# Engineering an antibody Fv against a GemA/Gp16 family phage protein

The target is a GemA/Gp16 family phage protein from Edwardsiella tarda.

Target sequence: MRSNAIKLIHVARRTLGLDDETYRAMLATVIPGKSSCRDMSLQELKKVINALEDKGFIVKAAKRPRRMTS

Starting Fv: VH: QVQLKQSGPGLVQPSQSLSITCTVSGFSLTSYEVHWVRQSPGKGLEWLGVIAISGTTEYNTPFTSRLSINKDNSKSQVFFKMNSLQSNDTAIYYCARISGYDDGGLDYWGQGTLVTVSA VL: DILLTQSPVILSVSPGERVSFSCRASQSVLDILHWYQQRTNGSPRLLIKYATQSVSGIPSRFSGSGSGTDFTLSINSVESEDIADYYCQQTLDDPLTFGAGTKLELK

Modelled complex:
């Protein structure tokens, strides 16, 4: 799902500590002409996730559990 | 200085449309998204939608059938239109700039437009 | 939708006191939570971004803490200009949602 990919990207950039300028430059490098996830297709978002993984982001560690008490 | 200035308050009859123009200065609509939020006694602060730098829009689900956001980058204007207003749409409507990220805070807000829908 | 529950509804304090505002999320929002001040007849003003990060132009007496589901805004020494409503907001998941607010009053 596209929304899940965007959430994962935000988790990754927060975990990696990317400031806004570095993050936007990374997006524009990975997807030329685009600097916001909101403007990307699912295929483009997957390329961004791969780039974040190359920087050391671990996908399974980024997933947050839901509340256990529900 | 970053500013968002909204068109003035409105009295709207039931079933009619609301139009608000948000004129921005101190930043470019090609570099920042603009969000719309309203504030009412019944629901408090409520996110309505966003127009991205590309012009792509996303709307909160209850509003998708009656909300339209557009912009003119060269005039630094964002246009908000909502159709079929009812009394529970009475609120203060705000445009606001997001701080760089899709998940950032809204760092500059318009002055608000009080919209009253007659009962 | 992610529900943000703010407590208490009203805080009444004397000038110079430390106060804390609580915001609890119905599910984890990581640190993707922001705090706003709204004075009477004013627009919201961003105070704290990403749970803990300072915002340019905001007095240093404002600070934020927490992550996941439990968040706190603190004013370490309340001033009369701090009389306002305070809101939390999450921006992790659509729709973006706000808490119902906490009103700060001075005694």
């Amino acid at each position: 799902m596209r929304s899940n990919a965007i959430k994962l990207i935000h988790v990754a950039r927060r975990t990696l500590g990317l400031d806004d300028e570095t993050y936007r430059a990374m997006l524009a490098t990975v997807i030329p002409g685009k600097s916001s996830c909101r403007d990307m297709s699912l295929q483009e978002l997957k390329k961004v996730i791969n780039a974040l993984e190359d920087k050391g982001f671990i996908v399974k560690a980024a997933k947050r559990p839901r509340r256990m008490t529900s | 200085q970053v500013q968002l200035k909204q068109s003035g308050p409105g009295l709207v009859q039931p079933s009619q449309s609301l139009s608000i123009t948000c004129t921005v200065s101190g930043f470019s609509l090609t570099s920042y998204e603009v969000h719309w939020v309203r504030q009412s006694p019944g629901k408090g602060l409520e996110w309505l939608g966003v127009i991205a730098i590309s012009g792509t829009t996303e709307y909160n689900t209850p509003f998708t059938s009656r909300l339209s956001i557009n912009k003119d980058n060269s005039k630094s204007q964002v246009f908000f239109k909502m159709n079929s207003l009812q009394s529970n749409d009475t609120a203060i409507y705000y445009c606001a700039r997001i701080s760089g990220y899709d998940d950032g805070g809204l760092d500059y807000w318009g002055q608000g437009t009080l919209v009253t829908v007659s009962a | 939708d992610i529900l943000l529950t703010q407590s208490p509804v009203i805080l009444s304090v004397s000038p110079g006191e430390r106060v804390s505002f609580s915001c609890r999320a119905s599910q984890s929002v990581l640190d993707i939570l922001h705090w706003y001040q709204q004075r009477t007849n004013g627009s919201p003003r961003l105070l704290i971004k990403y749970a803990t990060q300072s915002v340019s132009g905001i007095p240093s007496r404002f600070s934020g803490s927490g992550s996941g589901t439990d968040f706190t805004l603190s004013i370490n020494s309340v001033e009369s200009e701090d009389i306002a409503d305070y809101y939390c907001q999450q921006t992790l998941d659509d729709p973006l949602t706000f808490g119902a607010g906490t009103k700060l009053e001075l005694k």

Every structure and outcome here is a computed prediction, untested by experiment.

## CDR-H3 and the light chain

Round 1 makes H:Y101F/H:D102N in the starting design (H: and L: mark the binder's heavy and light chains, each numbered sequentially; target residues have no prefix). Once these mutations are made, the binder is predicted to grip the target more loosely. In CDR-H3, H:Y101 originally lies against D20 and Y23, while H:D102 touches H10 and C37 and hydrogen-bonds to S36. The mutant cannot be placed reliably, so its contacts are unknown and neither mutation can be blamed alone.

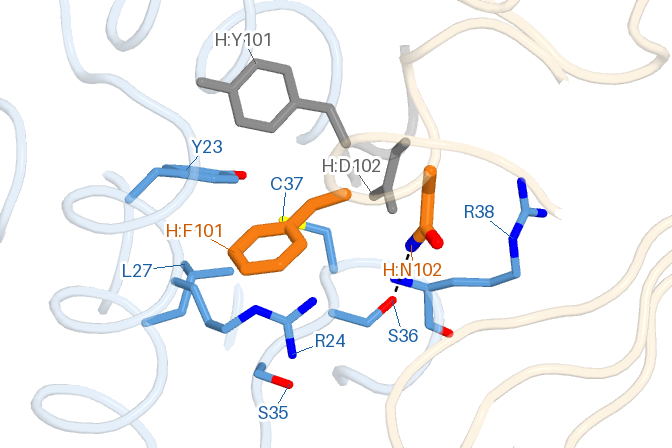
H:Y101F/H:D102N near target Y23, R24, S36 and C37, with old side chains gray, new ones orange and target residues blue. Throughout, dashed lines are the polar contacts of just the one model drawn; the text follows the consensus of the predictions, so the two can differ.

Round 2 tries L:D31G in CDR-L1. With it installed, the Fv is expected to prove an inferior binder. The aspartate forms a salt bridge with R14, which glycine cannot do. No dependable bound structure emerges, but losing that charge pair is a plausible cause.

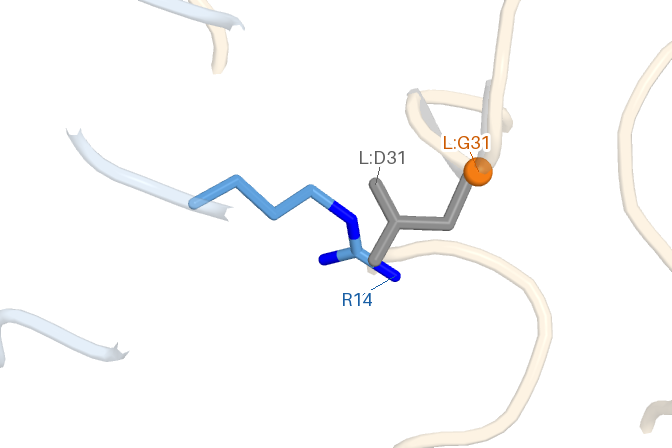
L:D31G beside target R14.

Round 3 brings L:I32Y/L:Y50P, with which the modelled binder may well bind less avidly. Beforehand, L:I32 only grazes H10, while L:Y50 in CDR-L2 hydrogen-bonds to R13 and rests against R14. Proline removes the aromatic ring and hydroxyl and could distort the loop, but the mutant's placement is uncertain and the two effects cannot be separated. The starting design remains the running best.

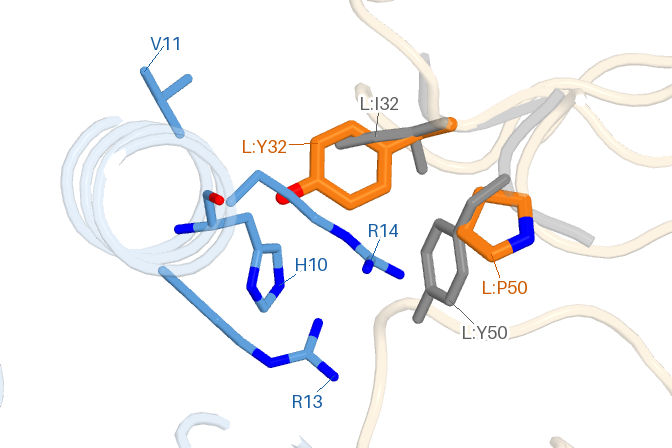
L:I32Y/L:Y50P with target H10, V11, R13 and R14.

## The heavy chain around S36, R38 and Y23

In round 4, H:I53N leaves the Fv a stronger binder in the prediction, and it becomes the running best. The CDR-H2 isoleucine hardly reaches S35 and D39. Asparagine hydrogen-bonds to S35, sits against S36 and makes a backbone hydrogen bond with D39, while nearby H:T56 gains contact with R38 and D39. An amide probably suits this polar patch because it offers hydrogen bonds that a hydrocarbon cannot.

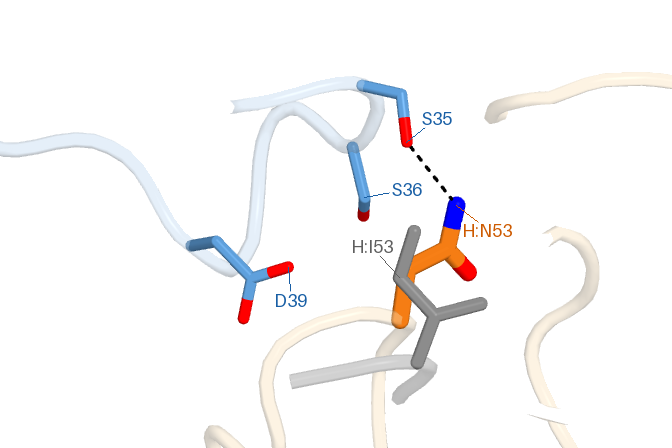
H:I53N among target S35, S36 and D39.

Round 5 combines H:E58W/H:Y101F. The model suggests that this leaves affinity higher than before, and both mutations are carried forward. H:E58 in CDR-H2 forms salt bridges with R2 and R38; tryptophan instead spreads across R2, S3, I6 and R38 and hydrogen-bonds to the R38 backbone. H:F101 keeps D20 and Y23, gives up the tyrosine's contact and hydrogen bond with R24, and reaches R13. H:D102 also gains a hydrogen bond to H10. Broad packing may be worth more than exposed salt bridges, though the credit belongs to the pair.

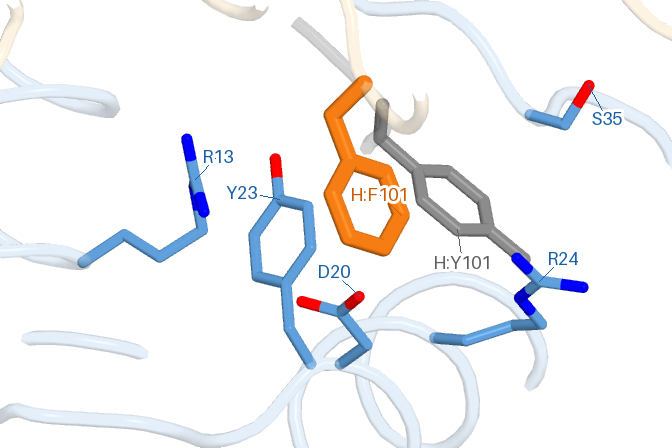
H:Y101F with target R13, D20, Y23 and R24.

Round 6 turns to H:S54G. Once it is made, the binder is predicted to grip more tightly than the running best does, and the mutation is kept. Serine's side chain touches and hydrogen-bonds to D39, whereas glycine retains only the backbone hydrogen bond. H:A52 also leaves R38, and H:N53 loses its backbone bond to D39. These losses do not explain the gain; perhaps glycine lets the loop turn with less strain.

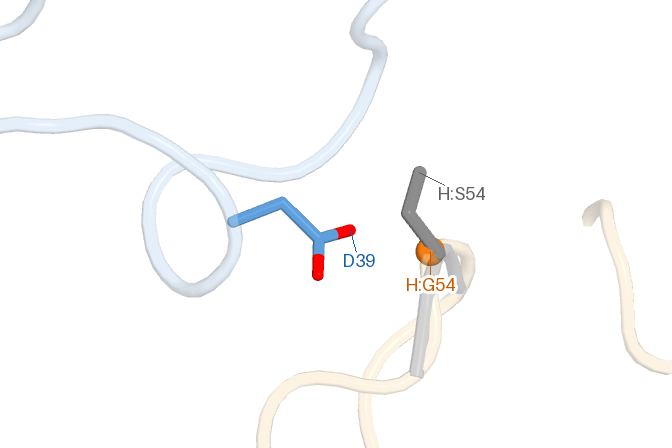
H:S54G next to target D39.

Round 7 installs H:E33Y/H:F101Y, and the Fv is expected to prove a far inferior binder. In CDR-H1, H:E33 hydrogen-bonds to S36 and forms a salt bridge with R38; tyrosine merely leans on S36. H:F101, which now contacts R13, D20, Y23 and R24, keeps only R24 as tyrosine. The lost charge pair, the reduced packing or both could be responsible.

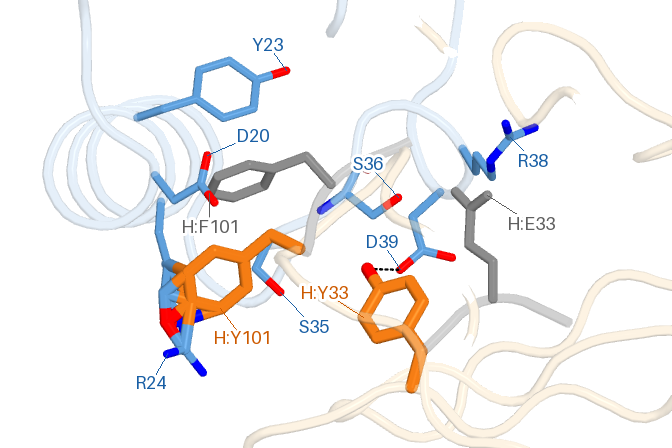
H:E33Y/H:F101Y with target D20, Y23, R24, S36 and R38.

With round 8's H:W58E/H:F101K, the modelled binder may well bind much less avidly. Glutamate recovers the salt bridges to R2 and R38 but forfeits the tryptophan's packing. Lysine touches only R24, placing one positive charge near another. Repulsion probably compounds the loss of both aromatic surfaces, although each mutation's share is unknown.

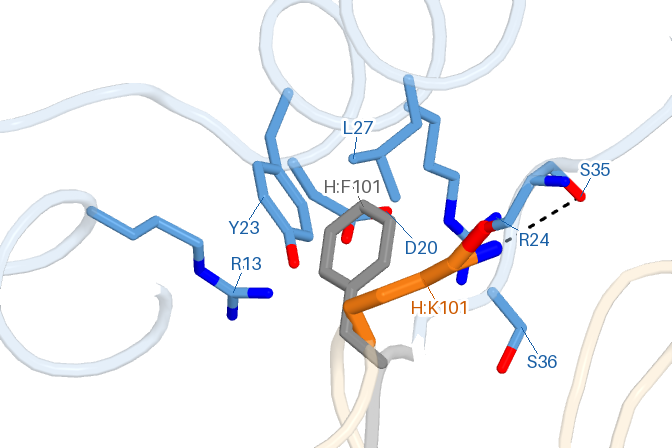
H:F101K near target R13, D20, Y23 and R24.

## The target surface from H10 to R24

In round 9, L:I32Y leaves the Fv a much weaker binder by prediction. In the running best, this CDR-L1 isoleucine nestles against H10 and R14. Tyrosine keeps both contacts and adds a hydrogen bond to the H10 backbone, but L:Y50 loses its bond to R13. The larger ring may disturb a close fit, and an added hydrogen bond is no guarantee of improvement.

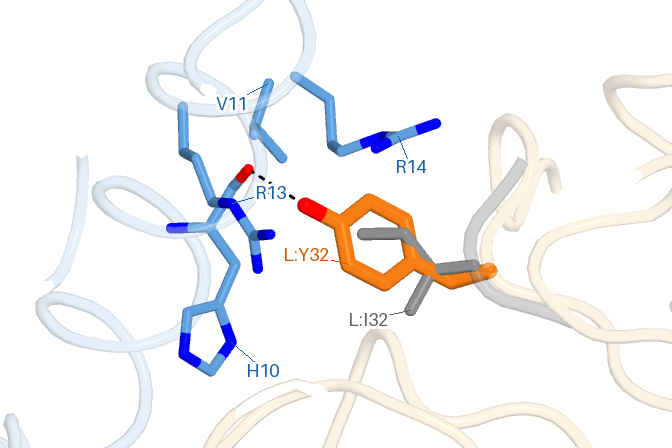
L:I32Y alongside target H10, V11, R13 and R14.

Round 10 tests H:W58E/H:F101E. The model suggests that this leaves affinity far lower than before. H:E58 pairs only with R2, and H:E101 touches only Y23. Both charges have now fared badly at H:101, which could reflect a preference for nonpolar packing. Each has come with the loss of H:W58, however, so neither is tested alone.

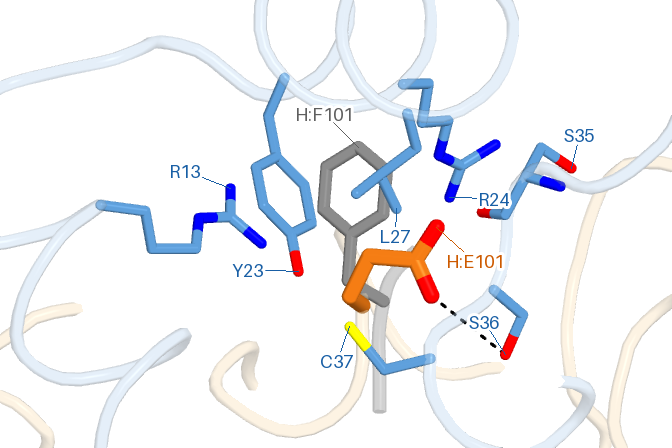
H:F101E with target R13, Y23 and R24.

Round 11 makes H:F101I alone, after which the binder is predicted to grip about as tightly as the running best does. Isoleucine holds on to D20, Y23 and R24 but loses R13, while H:D102 gains a hydrogen bond to Y23. A branched hydrophobic side chain can apparently stand in for the ring. With no clear gain, H:F101 stays.

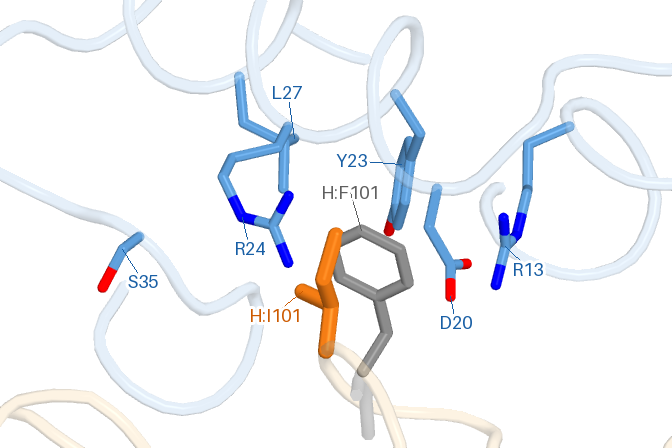
H:F101I among target R13, D20, Y23 and R24.

Round 12 introduces L:Q53W in CDR-L2. With it installed, the Fv is expected to prove a markedly inferior binder. Glutamine and tryptophan alike only brush R14, and elsewhere H:W58 slips off S3. The bulky ring might shift how the Fv sits, but the contacts do not account for so large a drop.

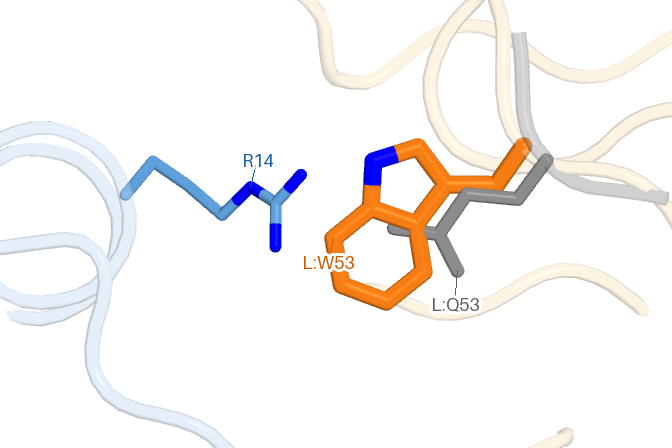
L:Q53W beside target R14.

## The contacts at D39, R13 and R14

With H:G55Y in round 13, the modelled binder may well bind just as before. Neither residue makes more than glancing contact with D39, so this CDR-H2 position seems to have room for a ring without putting it to use. The running best keeps its glycine.

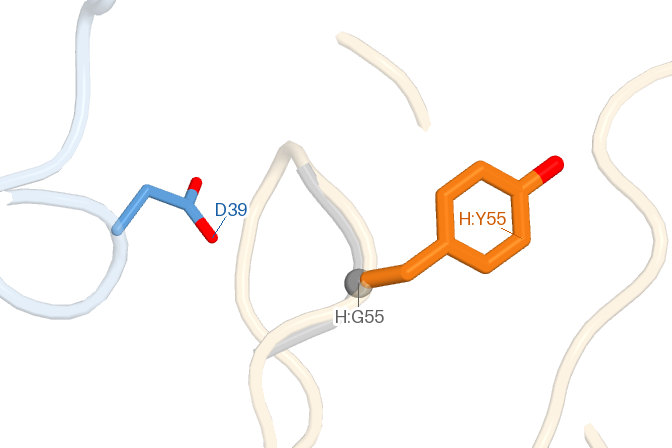
H:G55Y near target D39.

In round 14, H:T56I/L:Y50G is computed to leave the Fv a far weaker binder. H:T56 lies against R38 and D39, hydrogen-bonding to D39 through both backbone and side chain. Isoleucine, lacking the hydroxyl, loses the side-chain bond and also the R38 contact. Glycine at L:50 gives up R13 and R14, and L:I32 loses H10. New contacts to R14 from H:D103 and L:D31 evidently do not compensate, and either mutation could dominate the loss.

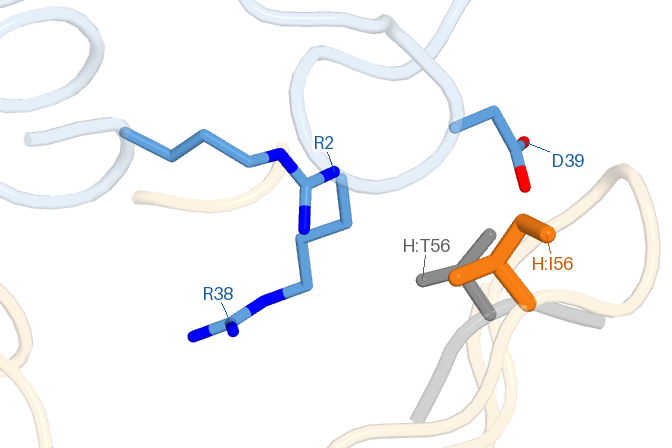
H:T56I with target R2, R38 and D39.

Round 15 tries H:D103G in CDR-H3. The model suggests that it leaves affinity where it was, so it is not adopted. The aspartate's salt bridge to R13 disappears, along with most of its contact with H10 and the L:Y50 bond to R13. H:D102, however, gains a backbone hydrogen bond to R13, which may offset these losses.

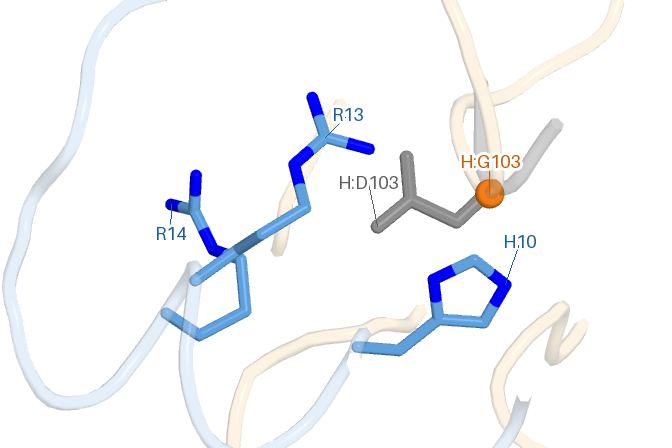
H:D103G near target H10, R13 and R14.

Round 16 makes L:I32Q, and the binder is then predicted to grip far more loosely than the running best does. Glutamine keeps R14 but loses H10, and the L:Y50 bond to R13 breaks again. That bond is lost without penalty in round 15, so it is unlikely to be the whole explanation. Taken with round 9, this points to a need for a compact nonpolar side chain at L:32.

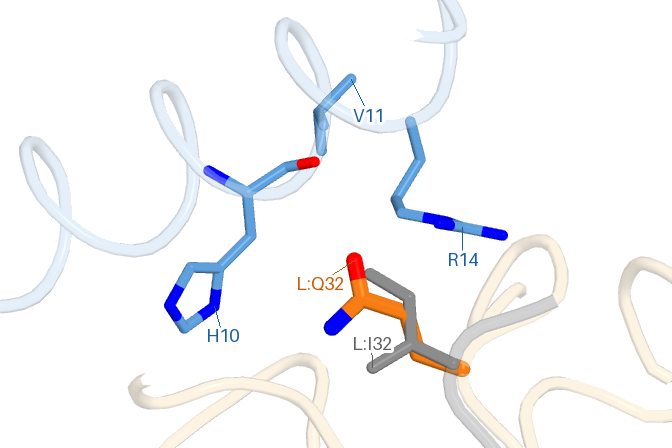
L:I32Q with target H10, V11 and R14.

Round 17 installs H:T56D, and the Fv is expected to prove an inferior binder. Aspartate gains a salt bridge to R2 and keeps the backbone bond to D39, but loses threonine's R38 contact and side-chain bond to D39. It also sets a negative charge beside D39. These costs seem to outweigh even the new backbone bonds from H:N53 and H:G55 to that residue.

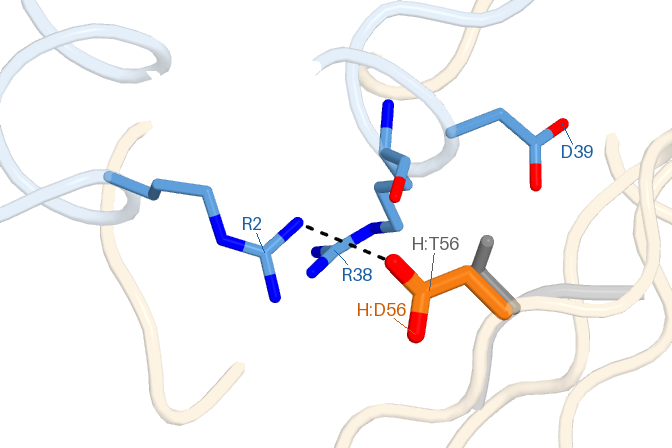
H:T56D among target R2, R38 and D39.

## The whole interface

The best design overall is the one from round 6, carrying H:I53N/H:S54G/H:E58W/H:Y101F. It is predicted to bind far better than the starting Fv, with a confidently modelled interface.

Final Fv: VH: QVQLKQSGPGLVQPSQSLSITCTVSGFSLTSYEVHWVRQSPGKGLEWLGVIANGGTTWYNTPFTSRLSINKDNSKSQVFFKMNSLQSNDTAIYYCARISGFDDGGLDYWGQGTLVTVSA VL: DILLTQSPVILSVSPGERVSFSCRASQSVLDILHWYQQRTNGSPRLLIKYATQSVSGIPSRFSGSGSGTDFTLSINSVESEDIADYYCQQTLDDPLTFGAGTKLELK

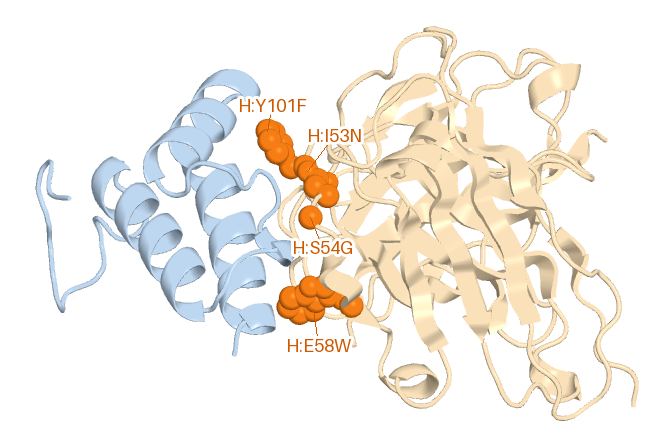
The final complex, with the target pale blue, the binder pale orange and side chains that differ from the start as orange spheres.

The predictions favor a binder that meets this target's basic residues with acidic ones: H:E33 and L:D94 at R38, L:D31 at R14, and L:D93 at K7. Of these, only L:D31 is tested alone, and the further salt bridge from H:D103 to R13 appears dispensable. Alongside the charges, they favor well-fitted packing: a broad ring at H:58 across R2, S3, I6 and R38, phenylalanine or isoleucine at H:101 against D20, Y23 and R24, isoleucine at L:32 against H10 and R14, and tyrosine at L:50 beside R13 and R14. Around S35, S36 and D39, they favor small or neutral polar residues, namely H:N53, H:G54 and H:T56.

The same predictions argue against a larger or more polar side chain at L:32, tryptophan at L:53, removal of the acid at L:31, and a negative charge at H:56 beside D39. On the less direct evidence of paired mutations, they also discourage putting a charge at H:101 or giving up H:E33, H:W58 or L:Y50.